The target is a resolvase from Gammaproteobacteria, or possibly one domain of it.

Target sequence: MLSAGLASARARGRNGGRPYKMTPVKLRLAMASMGQSETKVSTLCQELGITRQTLYRHISPVGQLRADGIKLLNRG

The binder is a nanobody (VHH), starting from: QLQLVESGGGLVQAGGSMRLSCAASRNIANYVVGWHRQAPGKQRELVAKIQMDVISYADSVKGRFTISRDNTKNTVYLQMNSLKVEDTAVYYCAASDGTGDWAYWGQGTQVTVSS

Here is the predicted structure of the unmutated complex.
Amino acid sequence: MLSAGLASARARGRNGGRPYKMTPVKLRLAMASMGQSETKVSTLCQELGITRQTLYRHISPVGQLRADGIKLLNRG
Amino acid sequence: QLQLVESGGGLVQAGGSMRLSCAASRNIANYVVGWHRQAPGKQRELVAKIQMDVISYADSVKGRFTISRDNTKNTVYLQMNSLKVEDTAVYYCAASDGTGDWAYWGQGTQVTVSS
Repeated sequence: MLSAGLASARARGRNGGRPYKMTPVKLRLAMASMGQSETKVSTLCQELGITRQTLYRHISPVGQLRADGIKLLNRG
Repeated sequence: QLQLVESGGGLVQAGGSMRLSCAASRNIANYVVGWHRQAPGKQRELVAKIQMDVISYADSVKGRFTISRDNTKNTVYLQMNSLKVEDTAVYYCAASDGTGDWAYWGQGTQVTVSS
């Protein structure tokens, strides 16, 4: 379901003032994808709406959570 | 050092099932653990991995293979069902401790699927 507010936020790269923010849902999707031979990290970042820098801050190339990733999932 | 020892491989007919085990020398709850395989003349490929409650599979094995973990036994399993001749390979258990690479490897166990 797409609203006018969502489309505007995508155009400016901001929704709630925090574009490209890692979330627990995005991180769990990244955990499933990272390390697979067919995964293209640039496409994954585009699909999740995050930067590579944000991705790697939370998770390693083989899919192991880093400290920021563990903290994010423990917050719920 | 973390040591990994695979077991459970052998000969099986196509359509059959087999369970591989990967025994770790210490607790692996915080590791990414993956099963890899290498068929003759082919590149080694990741077929399944597990970290926490997140599991993923290569497309070629989805619906047929199941990875699971028993942290009380420091063991990761690969249940392989509906086996095909093309599943024939040496299967390796590997683990990552957060260095960005598969740092720990077992010696491998042969799985041979006959028609």

The site on the target combines helical residues R28, M31, A32 and L73 with loop residues M34 to Q36, E38, and S60 to R66. Numbering runs sequentially along each chain, without an antibody scheme. All structures and binding effects here are computed predictions, not measurements. Each trial makes one or more swaps in the parent sequence, the best design so far, and is compared with it.

What does Q51Y do in the binder's CDR2?

Predicted binding is greatly improved, and this becomes the parent sequence. The starting design has no reliable placement on the target, whereas the tyrosine lies against target M31, G63, Q64 and L65 and hydrogen-bonds to the L65 backbone. A broad ring with a polar tip plausibly suits this partly greasy, partly polar patch.

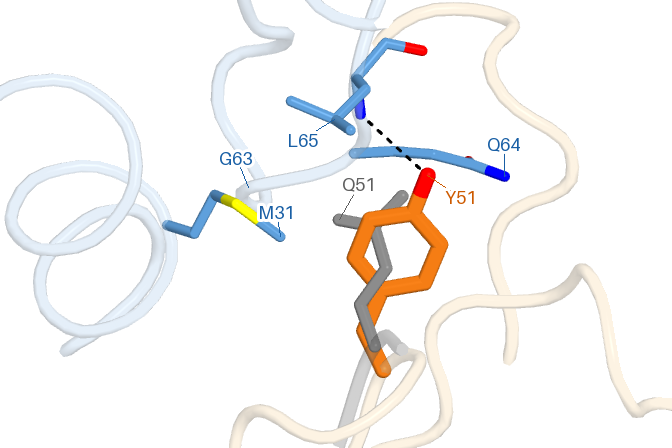
Q51Y, with the old side chain gray, the new one orange, and target M31, G63, Q64 and L65 blue. Here and below, any dashes link polar atoms that lie close in one sampled model; the discussion ignores those that don't recur across predictions.

How does Y31I in CDR1 fare?

It outperforms the parent sequence in silico and is kept. Both side chains only graze target Q64, so the benefit may be indirect. Backbone hydrogen bonds form from binder V32 to target Q64 and binder T99 to target R66, while one from binder G98 to Q64 disappears.

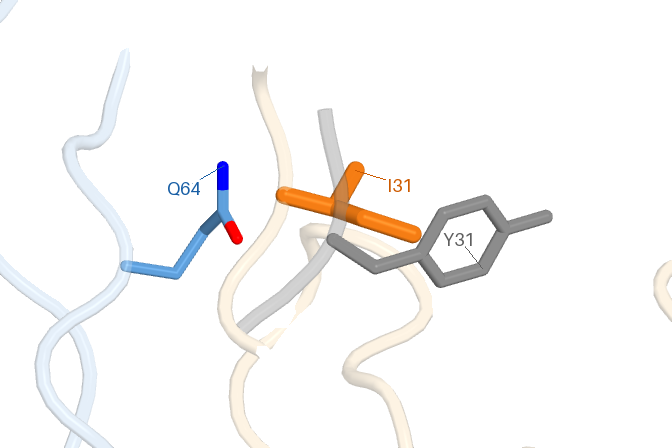
Y31I beside target Q64.

What happens with Y51D?

Predicted binding is sharply reduced. The tyrosine covers target M31 and G63 to L65, bonding to Q64 and L65, but the aspartate variant cannot be placed reliably. A short, charged side chain probably fills this patch poorly and is costly to bury.

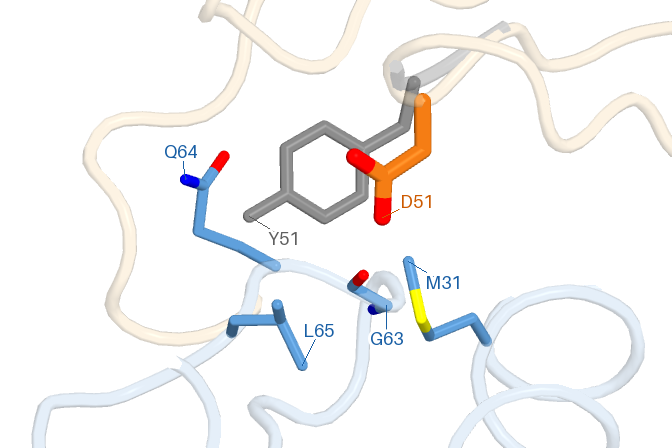
Y51D laid onto the earlier design's pose, with target M31, G63, Q64 and L65.

What about S56N+T99D, in CDR2 and CDR3?

This is expected to be a much weaker binder. N56 keeps the serine's hydrogen bond to the target A32 backbone, but loses its packing against A32 and its bond to target Q36. Position 99 loses its backbone bond to target R66, and binder K49 its bond to target M31. This trial cannot divide the blame between the swaps.

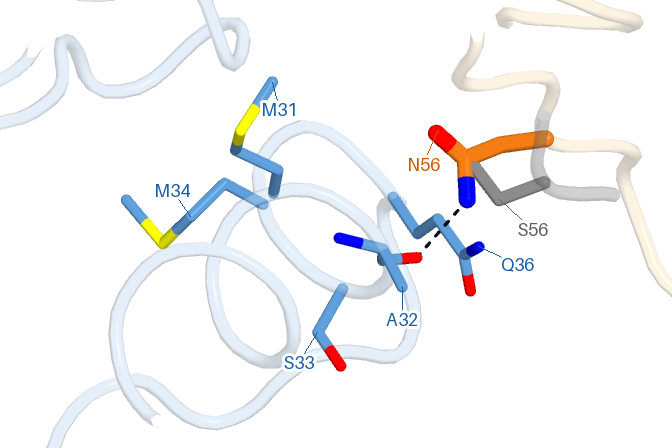
S56N with target M31 to M34 and Q36.

What comes of Y51Q+D101G, in the same two loops?

Predicted binding is improved, and both swaps are carried forward. Glutamine retains the tyrosine's hydrogen bonds to target Q64 and L65 and adds one to the G63 backbone, as an amide can both donate and accept. Position 101 only brushes target V62 before and after, though glycine removes a charge and may let CDR3 settle differently. Binder S96 now rests against Q64. Neither swap can be credited alone.

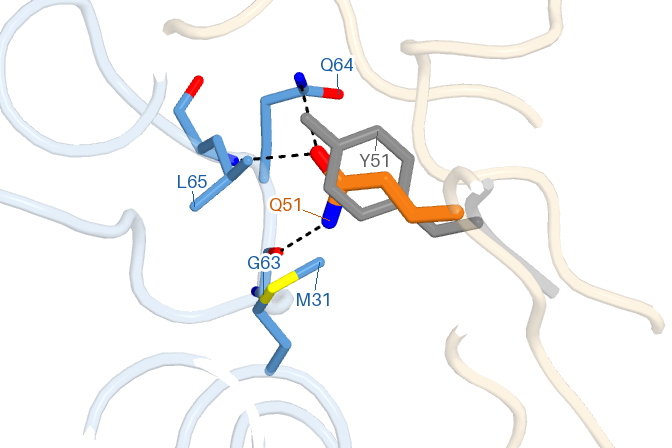
Y51Q with target M31, G63, Q64 and L65.

How does CDR3 respond to W102V?

The variant underperforms badly in silico. Tryptophan packs against target V62, while valine makes no lasting contact with the target. It is still hydrophobic, but probably too short to reach.

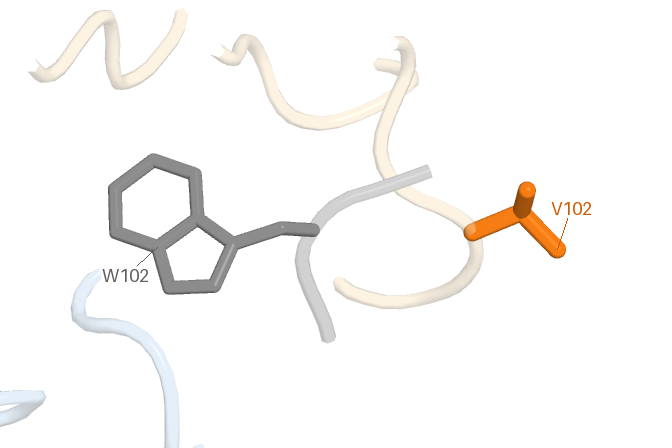
W102V, with the old binder laid onto the new pose and no target residue near enough to draw.

What does D53R+S56N do in CDR2?

Predicted binding is greatly reduced. In the parent sequence, D53 forms a salt bridge with target R28 and S56 bonds to target A32 and Q36; the variant has no dependable pose. Arginine facing arginine could repel, but S56N may also contribute.

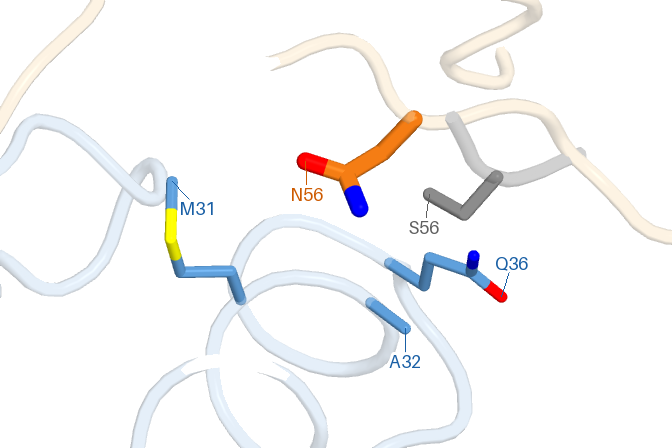
S56N with target M31, A32 and Q36.

And T99D by itself?

Predicted binding is essentially unchanged, so the parent sequence stays. T99 no longer has a stable target contact, and aspartate merely skims target R66. This points toward S56N as the problem in S56N+T99D, although that pair was tried in a different parent sequence.

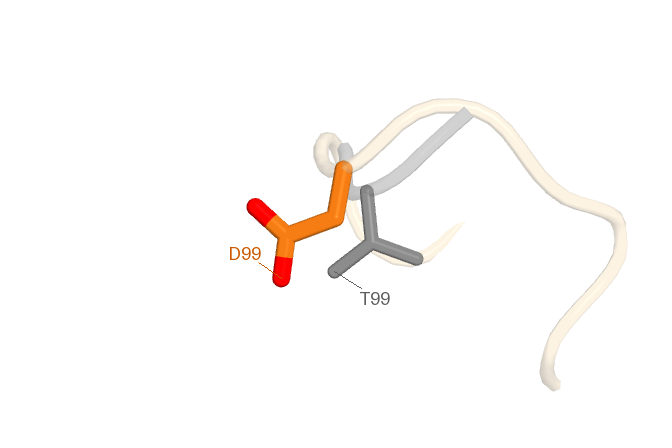
T99D, with no target residue near enough to draw.

What is the effect of V54W in CDR2?

A far weaker binder is expected. Valine sits against target M31 and A32, whereas tryptophan leaves A32 and reaches L65 and L73. Binder Q51 loses its contact with M31, and binder N30 its backbone bond to target Q64, suggesting that the large ring displaces its neighbors.

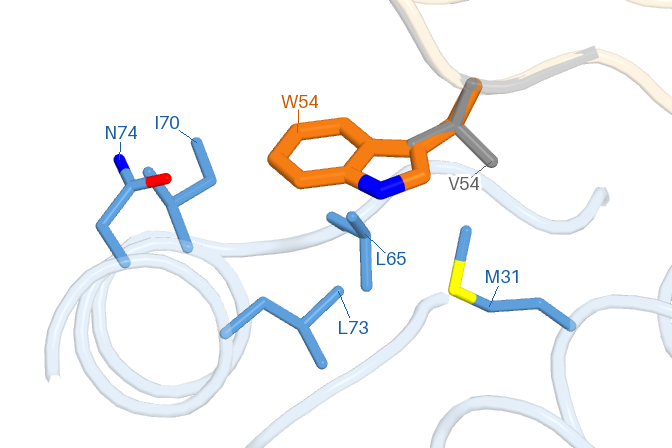
V54W, with the old binder laid onto the new pose, near target M31, L65 and L73.

How does S96K in CDR3 turn out?

It falls far below the parent sequence in silico. Serine fits against target Q64, and with lysine no convincing arrangement emerges. There may be too little room for a long, charged side chain.

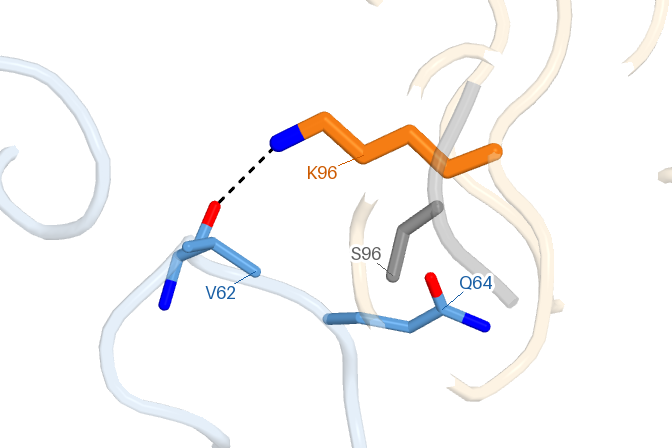
S96K with target V62 and Q64.

What does Q51F change?

Predicted binding is reduced. Phenylalanine still touches target M31, Q64 and L65, but the hydrogen bonds to G63, Q64 and L65 are gone. Packing alone apparently does not satisfy this loop's polar groups.

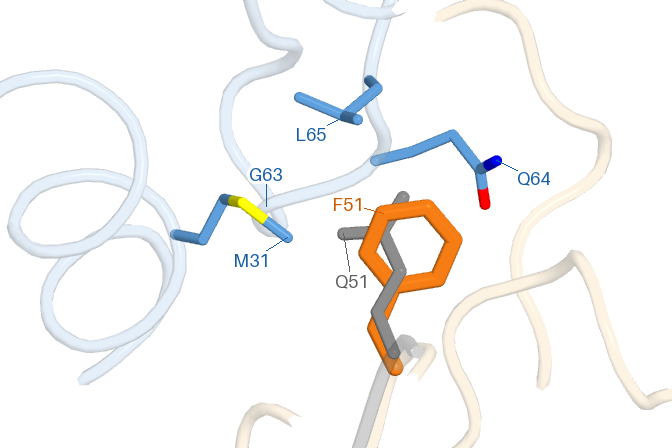
Q51F with target M31, G63, Q64 and L65.

What happens with S56W?

The design strongly underperforms in silico. Tryptophan contacts target A32 and still bonds to Q36, but lacks the serine's bond to the A32 backbone. Binder L46 also parts from Q36. Since asparagine keeps the A32 bond in S56N+T99D and that pair also fares poorly, small size may matter too.

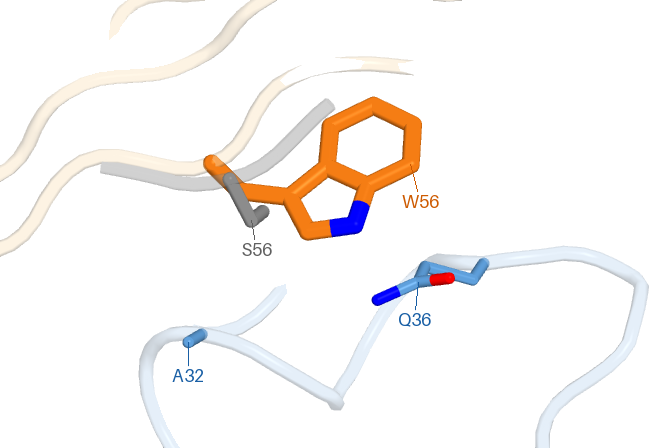
S56W with target A32 and Q36.

What about I31M+D53A, across CDR1 and CDR2?

Predicted binding drops steeply, and the binder's placement becomes uncertain. I31 hardly meets target Q64, while D53 pairs with target R28, which alanine cannot do. Losing that salt bridge is a plausible cause, though neither swap is tested alone.

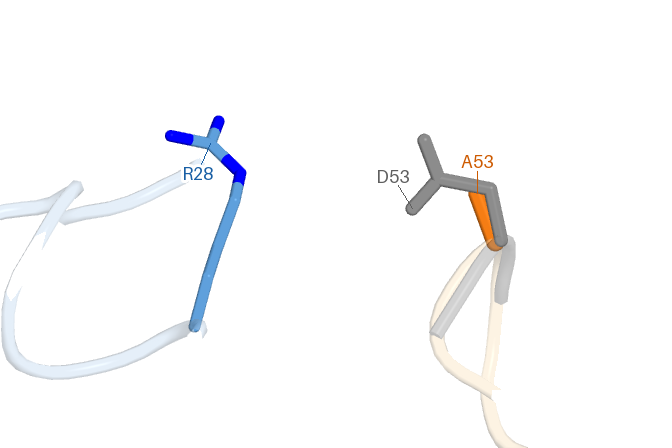
D53A with target R28.

How does G98D in CDR3 compare?

It performs about the same in silico and is not kept. Glycine lies at the fringe of target Q64 and R66, and aspartate holds no persistent contact, so there seems little to lose here.

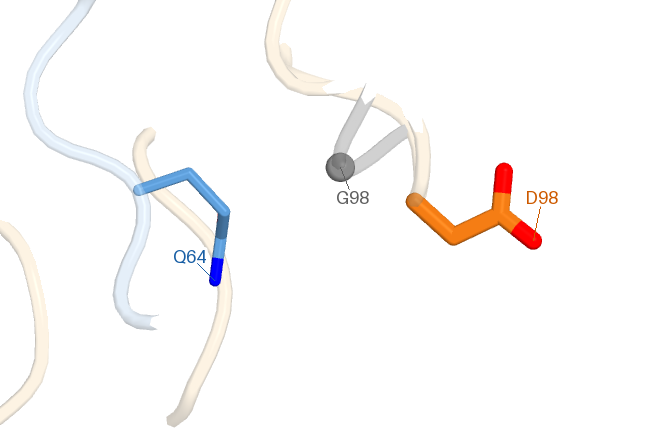
G98D with target Q64.

What does Y57N do in CDR2?

Predicted binding stays roughly level, and the parent sequence stands. Tyrosine only brushes target Q36 and E38, and asparagine only Q36. The ring appears to add little to the interface.

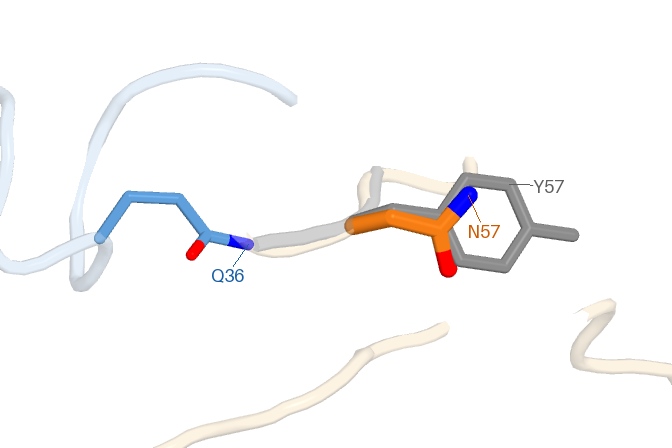
Y57N with target Q36.

What comes of K49L+Q51N, both in CDR2?

This is expected to bind much more weakly, and no trustworthy pose is found. Lysine donates hydrogen bonds to the backbone of target M31 and M34, which leucine's side chain cannot. Asparagine keeps glutamine's amide but is one carbon shorter, and may fall short of target G63 to L65. Either swap, or both, could be responsible.

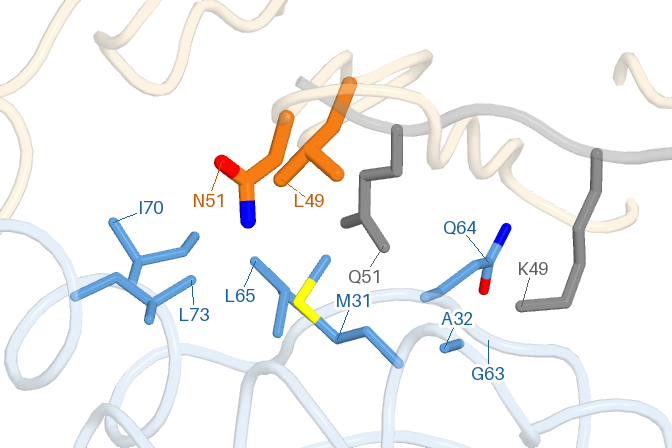
K49L+Q51N with target M31, A32, G63 to L65, I70 and L73.

And K49I alone?

Predicted binding is heavily reduced, with no settled pose even though Q51 remains. Isoleucine has no amino group on its side chain to offer target M31 and M34, which suggests that the lysine's bonds matter in their own right.

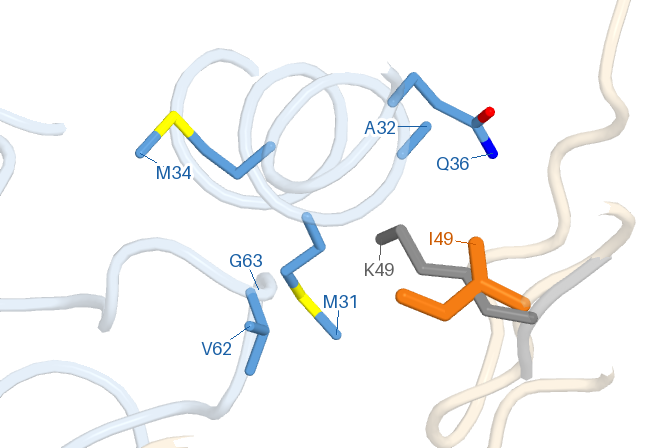
K49I laid onto the earlier design's pose, near target M31, M34, Q36 and V62.

How does Q51W fare?

It underperforms by a wide margin in silico. Like phenylalanine, tryptophan lies against target M31, Q64 and L65 without glutamine's hydrogen bonds. The backbone bonds from binder N30 and V32 to Q64 also vanish, as does the salt bridge from binder D53 to target R28. The extra bulk may push these contacts apart.

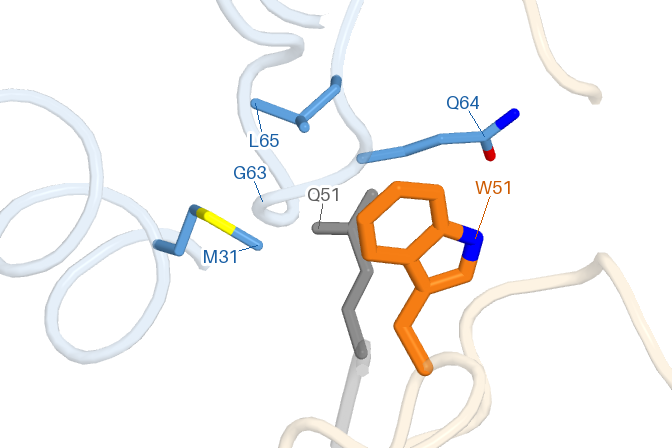
Q51W with target M31, G63, Q64 and L65.

What is the effect of S96T?

Predicted binding is about unchanged, and the swap is not adopted. Threonine keeps the serine's packing against target Q64 and adds a hydrogen bond to it, while binder Q51 loses its own packing there. These changes may offset each other.

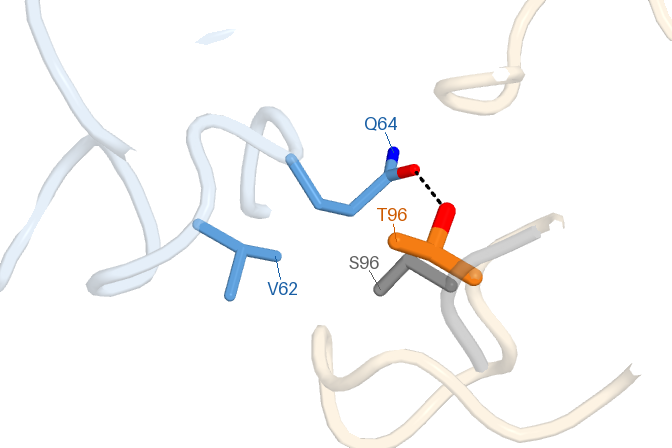
S96T with target V62 and Q64.

Which design ranks highest overall?

It is the parent sequence left by Y51Q+D101G: QLQLVESGGGLVQAGGSMRLSCAASRNIANIVVGWHRQAPGKQRELVAKIQMDVISYADSVKGRFTISRDNTKNTVYLQMNSLKVEDTAVYYCAASDGTGGWAYWGQGTQVTVSS

It is expected to be a far stronger binder than the start, and its modelled interface is confident. Because position 51 returns to glutamine, the net difference is only Y31I+D101G. Q51 is therefore not sufficient by itself, and since neither changed residue makes much target contact, the pair may act through loop shape.

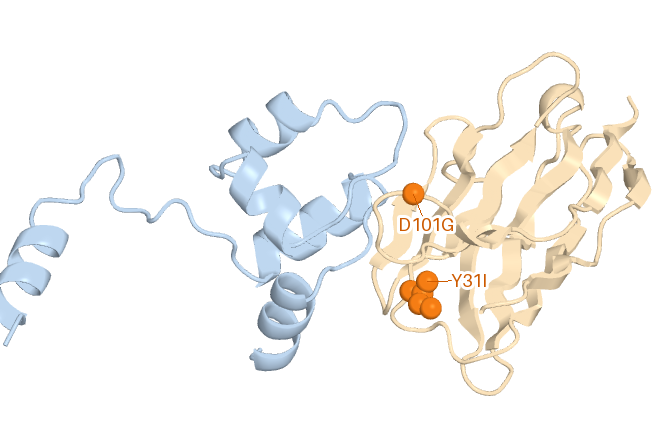
The whole final complex, with the target pale blue, the binder pale orange, and the side chains changed by Y31I+D101G as orange spheres.

What does this target want from a binder?

The predictions favor an interface centered on CDR2. Binder position 51 needs a side chain that both packs against target M31 and hydrogen-bonds to the G63 to L65 loop, as glutamine does in the best design and tyrosine does earlier. Around it, they favor lysine at 49 for the backbone of target M31 and M34, a compact hydrophobe at 54 for M31 and A32, and a small hydroxyl side chain at 56 for A32 and Q36. An acid at 53 facing target R28 also looks useful, though it is changed only in paired swaps.

Outside CDR2, they favor a small residue at 96 beside target Q64 and tryptophan at 102 against target V62, with the CDR1 backbone bonding to Q64. Binder positions 57, 98 and 99 tolerate the single swaps tried. The predictions argue against aspartate or a ring that makes no hydrogen bond at 51, bulky side chains at 54, 56 or 96, an aliphatic replacement for K49, and shrinking W102.